A nanobody against a helix-turn-helix domain

Target sequence: MIAGREVISSIEALMQARTLYRDANLTLGRLARRAGIPARQISGAINRTTGKNVSQYVNEFRIAEACQLLQSTDKPVAAIMFEAGFQTKSNFNREFRRVTGLSPVEWRQQKSGAA

Starting nanobody sequence: QVQLQESGGGLVQAGGSLRLSCAASGNILSFLSMGWYRQAPGKERELVASITVNGSTNYADSVKGRFTISRDNAKNTVYLQMNSLKPEDTAVYYCAASQYLGALGPDYGGGVGLYWGQGTQVTVSS

Structure prediction before any mutation:
Amino acid sequence: MIAGREVISSIEALMQARTLYRDANLTLGRLARRAGIPARQISGAINRTTGKNVSQYVNEFRIAEACQLLQSTDKPVAAIMFEAGFQTKSNFNREFRRVTGLSPVEWRQQKSGAA
Amino acid sequence: QVQLQESGGGLVQAGGSLRLSCAASGNILSFLSMGWYRQAPGKERELVASITVNGSTNYADSVKGRFTISRDNAKNTVYLQMNSLKPEDTAVYYCAASQYLGALGPDYGGGVGLYWGQGTQVTVSS
């Protein structure tokens, strides 16, 4: 039995590889197999630690990458959406606003120290 | 590579104030969470305060009402205003950041997946 903090740490380490969250078809089952941790332990640890479901948790990594690309590149928003692992504009825009409080266009318009 | 650089530490008498700053440099990441940890000699590193990109804050009970965290998203910089300092606040203060909103929460200790600064010493004398 792995403690909840160890579960979260394992999942975070996998997310730093980036390729996992960029897969738009990532499921809790695939995440569990990759981590070597039972699926309900992952979902329980995420919910207990963050108050979020697995989808929202994964989307936060996707949104963080989108934020970086919006400020460091001139790529179209739609290209960035797909690169970060989203399949639909409506889901991307909703999650982007949930996470940042802004639209992707508003975020890009902010001055930043990036590159 | 991304580097976090703290400034503003030093020696101050009890009851005094300090303001810490942390700025990111290099190939910049957009951090969803930023904050401050501290470590006194012989103790574990502990979360002091955190702030998310949308302005949500969290504070250790020992600093509530005395410390205020803020951030400037355009400068990718986080600040810690420390008022009414006590000798117990003496520690090395570390800037931390993550691409995940909940990474610096009080129940999410341990610091896995965080980017860290080198630390700045804060010493509060009697």

The target is a helix-turn-helix domain from Pseudomonadota, possibly one part of a larger protein. Every structure and every effect on binding described here is predicted by computation, and none has been measured. Residues are numbered sequentially along each chain, without an antibody numbering scheme.

The site is largely helical, and all three of the nanobody's binding loops reach it. From CDR1, L29 lies against target Q68, S30 touches C67 and hydrogen-bonds to the Q68 backbone, and L32 sits among E60, A64 and V99. From CDR2, V53 rests on target V99 and W107. In CDR3, Q99 meets target A64, Y100 spreads across T50, Y57, E60 and F61, and L101 touches E60 and V99. Farther along that loop, Y108 contacts target I8 and T49, and V112 contacts S9.

Each candidate is made from the best design so far, called the parent sequence, and compared with it. Edits always refer to nanobody residues.

1. Y108W, in CDR3, is computed to be unfavorable. The tyrosine lies against target I8 and T49, whereas the tryptophan variant has no reliable predicted placement on the target. Tryptophan keeps the aromatic character but has a wider ring system and no hydroxyl, so this shallow contact may depend on shape more than on added surface. The parent sequence is kept.

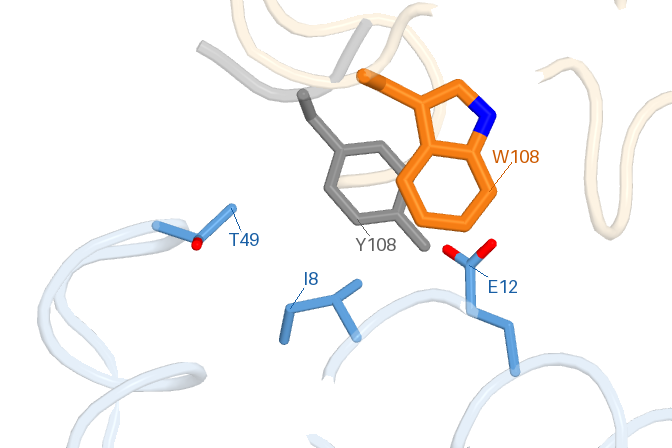
Y108W laid onto the parent's pose near target I8, E12 and T49, with the old side chain in gray, the new one in orange and target residues in blue. The close-ups each come from a single predicted structure, whose polar contacts are dashed; the discussion ignores those that don't recur across predictions.

2. The CDR3 edit Y100E is also computed to be unfavorable, and is dropped. Tyrosine covers target T50, Y57, E60 and F61; with glutamate, the model cannot settle on a complex. The edit brings a negative charge to a partly aromatic patch with target E60 and E12 nearby. Charge repulsion and the cost of burying a carboxylate are both plausible causes.

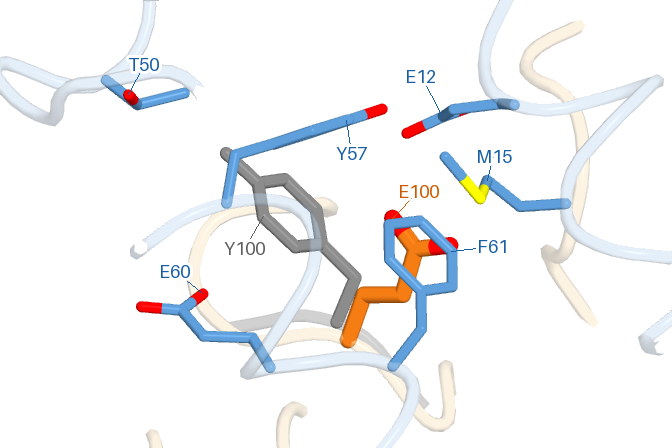
Y100E laid onto the parent's pose, with target E12, M15, T50, Y57, E60 and F61.

3. For L32F, in CDR1, the computed effect is unfavorable. Leucine fits among target E60, A64 and V99, and phenylalanine leaves the binding arrangement uncertain. Both are hydrophobic, so the likelier problem is that a rigid, flat ring cannot occupy the space that leucine fills. L32 stays.

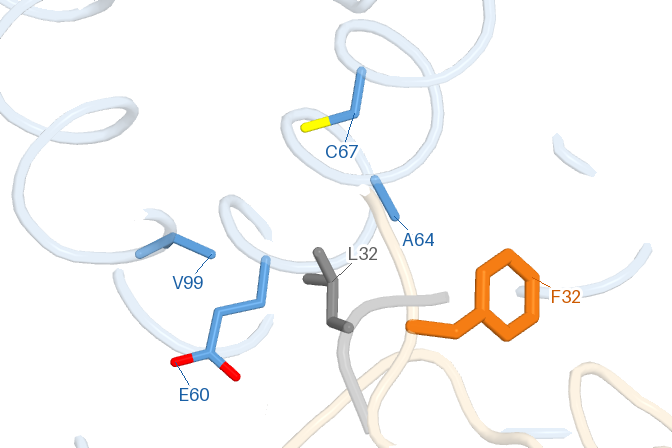
L32F laid onto the parent's pose, with target E60, A64, C67 and V99.

4. I28K in CDR1 and N54Q in CDR2 are together computed to be unfavorable. Both original residues are peripheral: I28 grazes target Q68, and N54 brushes R98, V99 and T100. The variant has no dependable pose. One edit adds a positive charge and the other lengthens an amide, but such light contacts do not explain the loss, and neither edit can be singled out. Both are discarded.

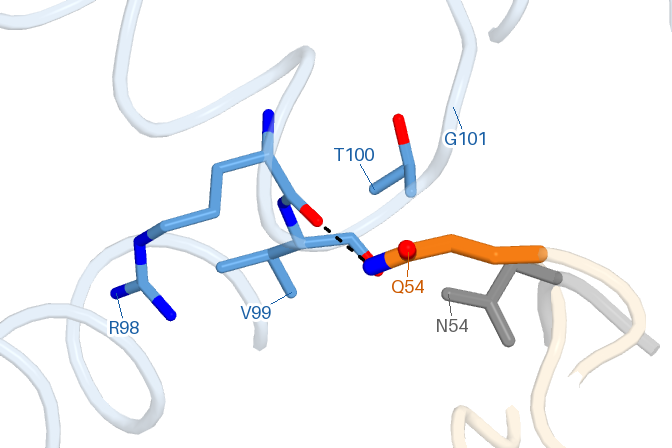
N54Q, with target R98, V99, T100 and G101.

5. A103S, in CDR3, is computed to be about neutral. The alanine has no consistent contact with the target, which fits the small effect of adding a hydroxyl. The variant's placement is uncertain, however, so this says little about what serine does there. The parent sequence is unchanged.

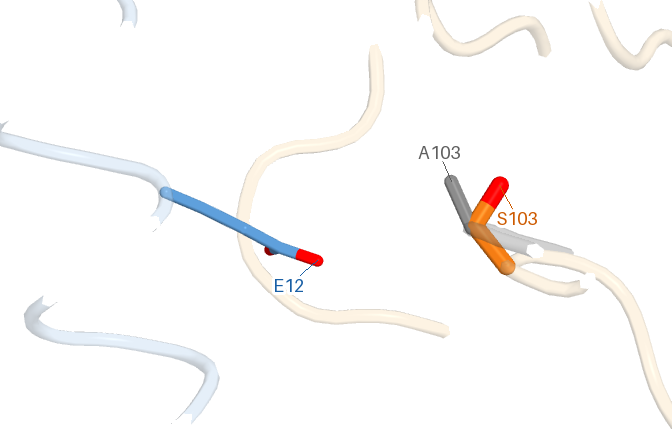
A103S, with target E12.

6. In CDR2, V53H is computed to be unfavorable. Valine makes a compact nonpolar contact with target V99 and W107, and the histidine variant cannot be placed with confidence. An imidazole ring is larger and has nitrogens that need water or hydrogen-bond partners, which probably makes it a poor match for this greasy surface. Valine is retained.

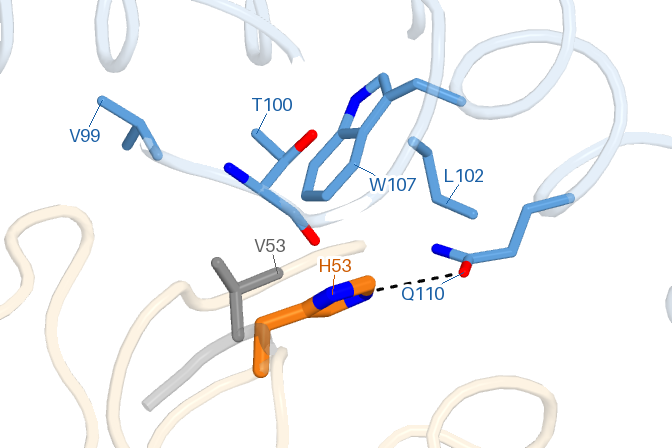
V53H, with target V99, T100, L102, W107 and Q110.

7. Pairing N54E in CDR2 with G109Y in CDR3 gives a result computed to be unfavorable. In the parent sequence, N54 lightly touches target R98, V99 and T100, and G109 only skims R5. No convincing complex emerges for the variant. Replacing glycine with tyrosine could crowd or reshape the loop, and glutamate could be costly to desolvate, but this candidate cannot separate the two. Neither is carried forward.

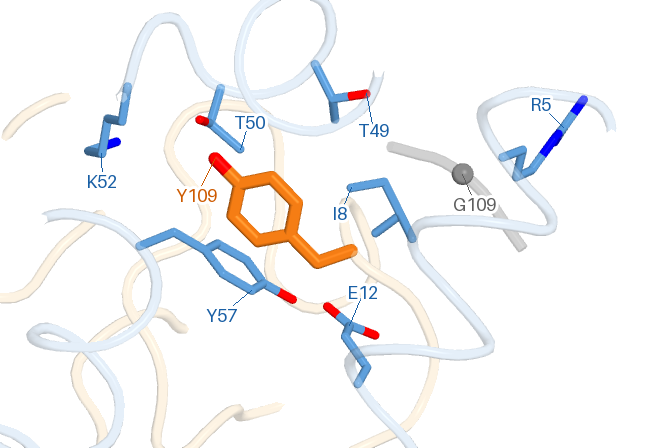
G109Y laid onto the parent's pose, with target R5, I8, E12, T49, T50, K52 and Y57.

8. L32I, in CDR1, is computed to be unfavorable. Leucine's fit against target E60, A64 and V99 again gives way to an unresolved pose. Isoleucine has the same atoms as leucine but branches one carbon closer to the backbone. Taken with L32F, this suggests that the position responds to exact shape and that hydrophobicity alone is insufficient. The edit is set aside.

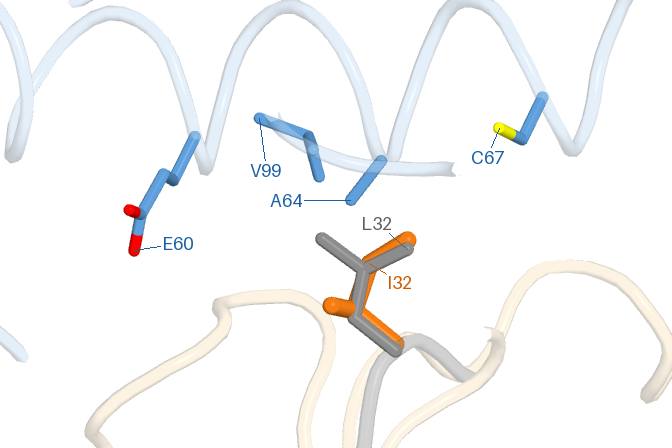
L32I, with target E60, A64, C67 and V99.

9. Y100S, in CDR3, is computed to be favorable. Tyrosine's broad contact with target T50, Y57, E60 and F61 shrinks to a contact with F61, while the serine gains a hydrogen bond to E12. The large ring is evidently dispensable in the model, and may have been too bulky. A small, uncharged hydroxyl can also donate a hydrogen bond to an acidic neighbor, which the glutamate of candidate 2 would not normally do. This becomes the parent sequence.

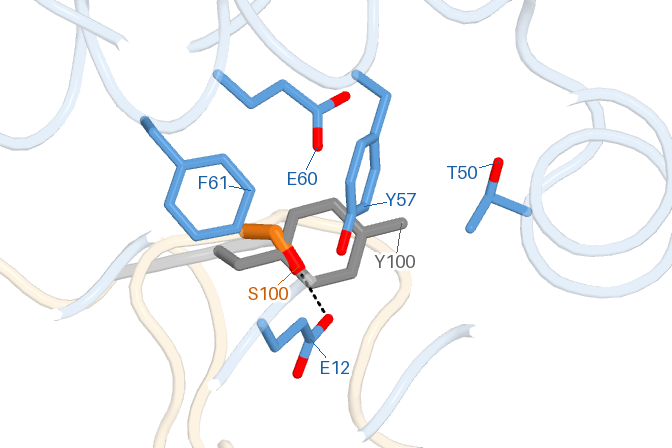
Y100S, with target E12, T50, Y57, E60 and F61.

10. The combination of S30G in CDR1 and Q99R in CDR3 is computed to be favorable, and the nanobody shifts on the target. S30 had contacted target C67 and Q68 and hydrogen-bonded to the Q68 backbone; glycine only brushes A64 and Q68. Q99 had rested on target F61 and A64, whereas arginine lies against Y21 and F61 and hydrogen-bonds to Y21 and the F61 backbone. Arginine plausibly suits this spot because its long chain can lie along aromatic rings while its tip donates hydrogen bonds.

In the new pose the framework joins in, with D72 hydrogen-bonding to the backbone of target G113 and N76 to target Q68. Meanwhile, S100 loses its contacts with target E12 and F61. The gain belongs to the pair of edits, and both enter the parent sequence.

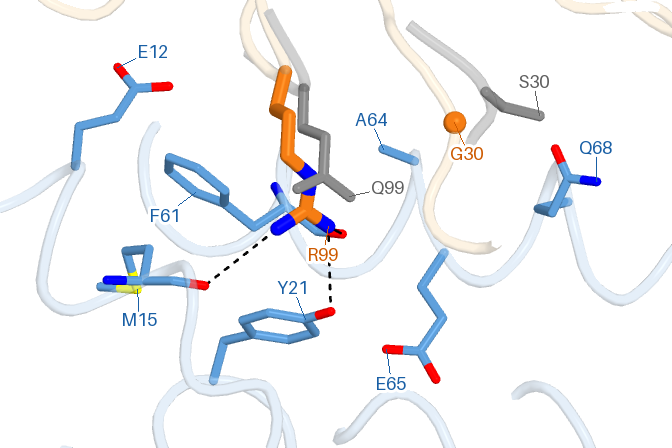
Q99R and S30G, with target E12, M15, Y21, F61, A64, E65 and Q68.

11. L29G in CDR1 with R99N in CDR3 is computed to be unfavorable. Glycine keeps the main-chain hydrogen bond to target E65 but lacks leucine's contact with R18. Asparagine still touches target F61, but gives up Y21 and the bond to the F61 backbone. Elsewhere, V112 moves from target S9 to I8, Y108 leaves T49, and the D72 bond to G113 disappears. Both edits shorten side chains that were in use, so either could contribute. The parent sequence stands.

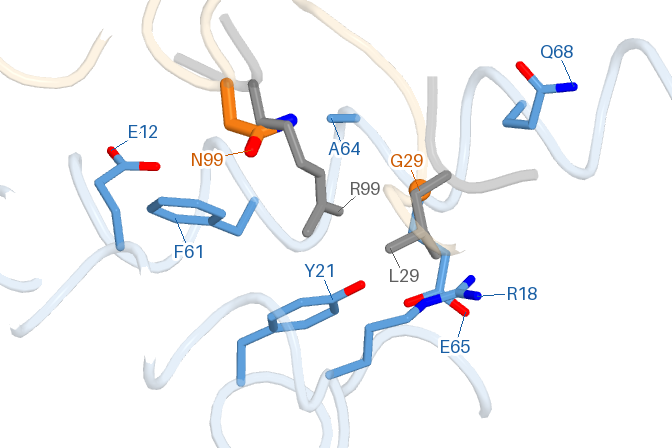
R99N and L29G, with target E12, R18, Y21, F61, A64, E65 and Q68.

12. With I28F, in CDR1, the computed outcome is essentially unchanged. Isoleucine now sits against target Q68, and phenylalanine makes only glancing contact there, so the ring seems to find no useful extra surface. The bond from nanobody D72 to target G113 is lost as well, with little apparent cost. The edit is not adopted.

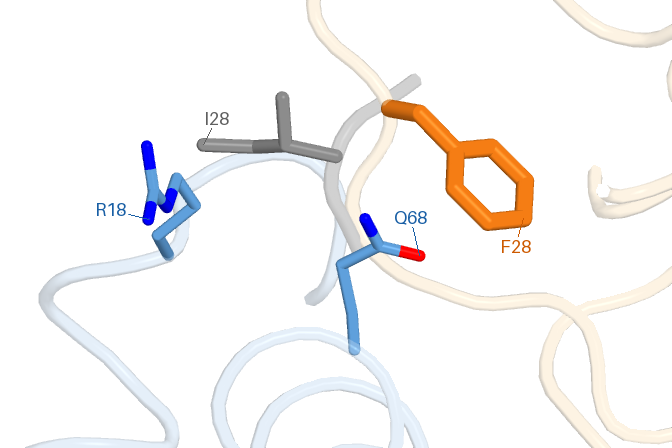
I28F, with target R18 and Q68.

13. R99N alone is computed to be strongly unfavorable. Asparagine lies against target F61 and A64, without arginine's contact with Y21 or its hydrogen bonds to Y21 and the F61 backbone. Nanobody Y115 gains a contact with target Q16, and D72 loses its bond to G113. This candidate isolates the value of R99 in the current parent sequence: a short amide apparently lacks the reach to replace it. The contacts do not explain why the penalty was milder alongside L29G. Arginine stays.

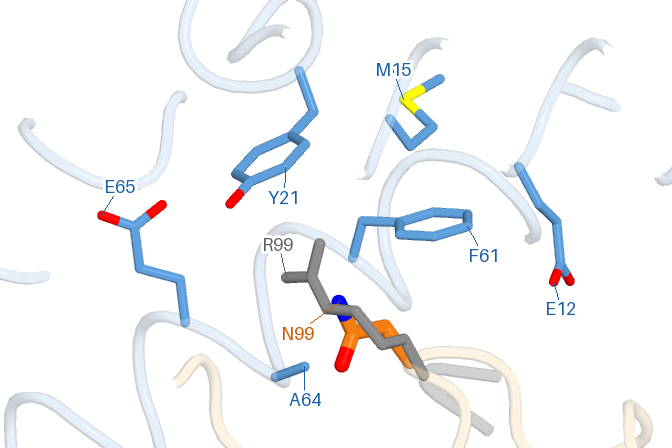
R99N, with target E12, M15, Y21, F61, A64 and E65.

14. L32V, in CDR1, is computed to be strongly unfavorable. Leucine still sits among target E60, A64 and V99 after the shift in pose, and valine leaves no trustworthy placement. Valine is shorter and, like isoleucine, branches next to the backbone. A larger residue, an isomer and a smaller residue have now all fared worse, which points to a need for leucine's particular reach and branching. The parent sequence keeps L32.

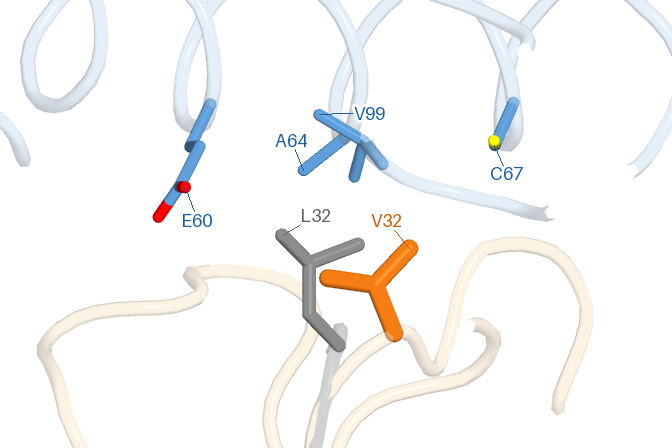
L32V, with target E60, A64, C67 and V99.

15. Together, I28N in CDR1 and V112Q in CDR3 are computed to be highly unfavorable. I28 contacts target Q68 and V112 contacts target S9, at widely separated parts of the site, and the variant has no well-defined pose. Each edit exchanges a branched hydrocarbon for a polar amide, which could weaken packing or alter a loop. Their separate effects are unknown, and both are left behind.

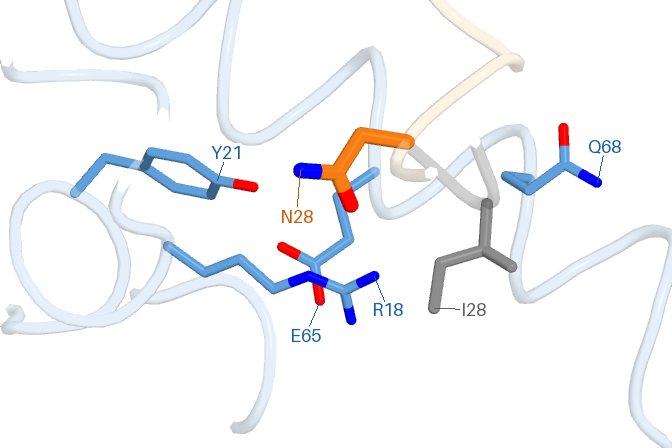
I28N laid onto the parent's pose, with target R18, Y21, E65 and Q68.

16. G30A in CDR1, combined with R99N in CDR3, is computed to be strongly unfavorable. Where glycine lightly touched target A64 and Q68, alanine forms a main-chain hydrogen bond with A64, and neighboring L29 also gains contact with that residue. Asparagine keeps only the F61 contact out of arginine's interactions, and the framework bonds from D72 to target G113 and N76 to target Q68 are lost. Since R99N alone carries a large penalty, it could account for this result, leaving alanine's own effect unclear. Neither edit is kept.

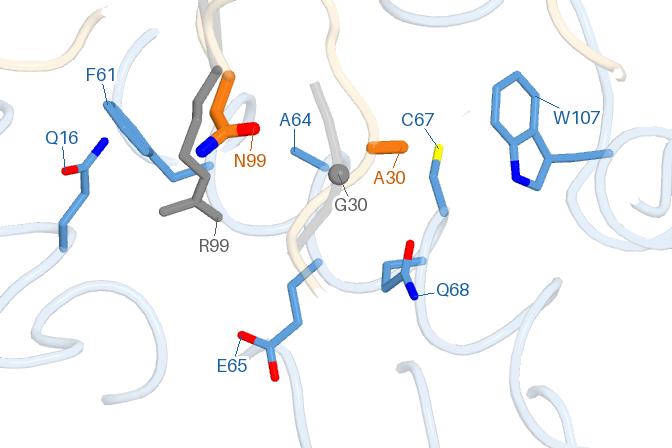
R99N and G30A, with target Q16, F61, A64, E65, C67, Q68 and W107.

17. S100V, in CDR3, is computed to be strongly favorable. Since the pose shifted, serine has only skimmed target K52, Y57 and E60. Valine settles against the rings of target Y57 and F61, and nanobody V112 gains a contact with target I8. A compact hydrophobic side chain seems to supply packing that serine lacks, without tyrosine's bulk or glutamate's charge, although those two were assessed before the shift. Valine is carried into the parent sequence.

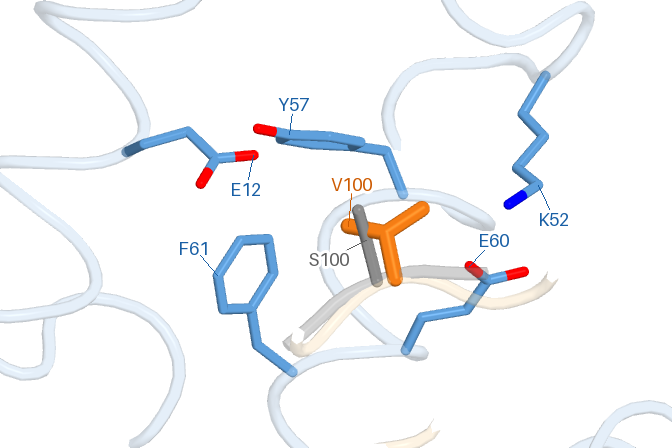
S100V, with target E12, K52, Y57, E60 and F61.

18. G105N, in CDR3, is computed to make no appreciable difference. Neither glycine nor asparagine maintains contact with the target, so the added amide has no evident partner there. The bond from nanobody D72 to target G113 again vanishes with little consequence, suggesting that it is a minor part of the interface. The parent sequence is retained.

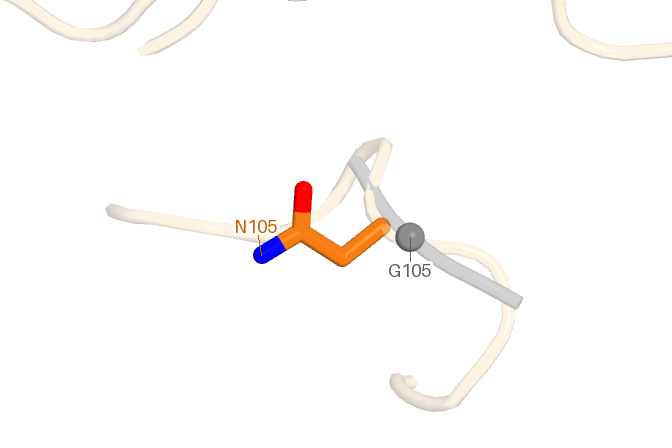
G105N, with no target residue close enough to be drawn.

The best design overall is candidate 17, which differs from the start by S30G, Q99R and Y100V. It is computed to be far more favorable than the starting nanobody, and its interface is predicted with confidence.

Final sequence: QVQLQESGGGLVQAGGSLRLSCAASGNILGFLSMGWYRQAPGKERELVASITVNGSTNYADSVKGRFTISRDNAKNTVYLQMNSLKPEDTAVYYCAASRVLGALGPDYGGGVGLYWGQGTQVTVSS

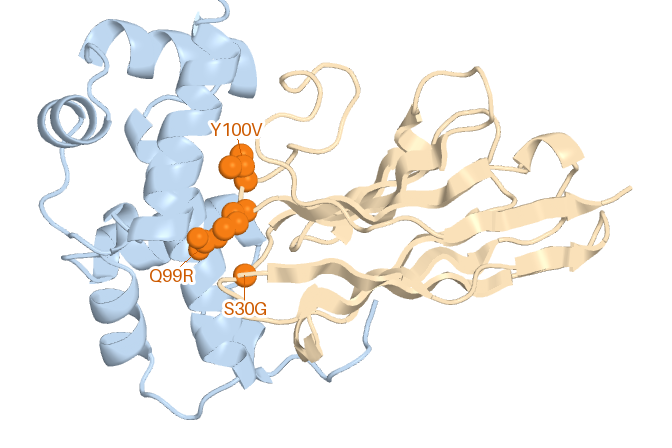
The whole final complex, with the target in pale blue, the nanobody in pale orange and the side chains that differ from the start as orange spheres.

For this target, the predictions favor a binder that engages the aromatic residues Y21, Y57 and F61 with neighboring CDR3 side chains. Position 99 does best with arginine, long enough to lie against target Y21 and F61 and to hydrogen-bond to Y21 and the F61 backbone. Position 100 does best with a compact hydrophobic residue, valine, against Y57 and F61. They also favor leucine at position 32, among target E60, A64 and V99, and valine over histidine at position 53, against target V99, T100 and W107.

Around this center, the modelled interface uses main-chain hydrogen bonds from nanobody L29 to target E65 and from L101 to target K52 and E60. Nanobody Y108 lies on target T49 and T50, V112 lies on R5 and I8, and Y115 hydrogen-bonds to Q16. The framework adds N73 against target W107, A74 against Q71 and S112, and N76 bonded to Q68. Glycine at position 30 is compatible with this arrangement, though its own contribution was never isolated.

The predictions argue against shortening R99 to asparagine, putting a negative charge at position 100, reshaping L32 even conservatively, or introducing histidine at 53 or tryptophan at 108. They show little to gain from the edits tried at positions 103 and 105, which have no lasting contact with the target.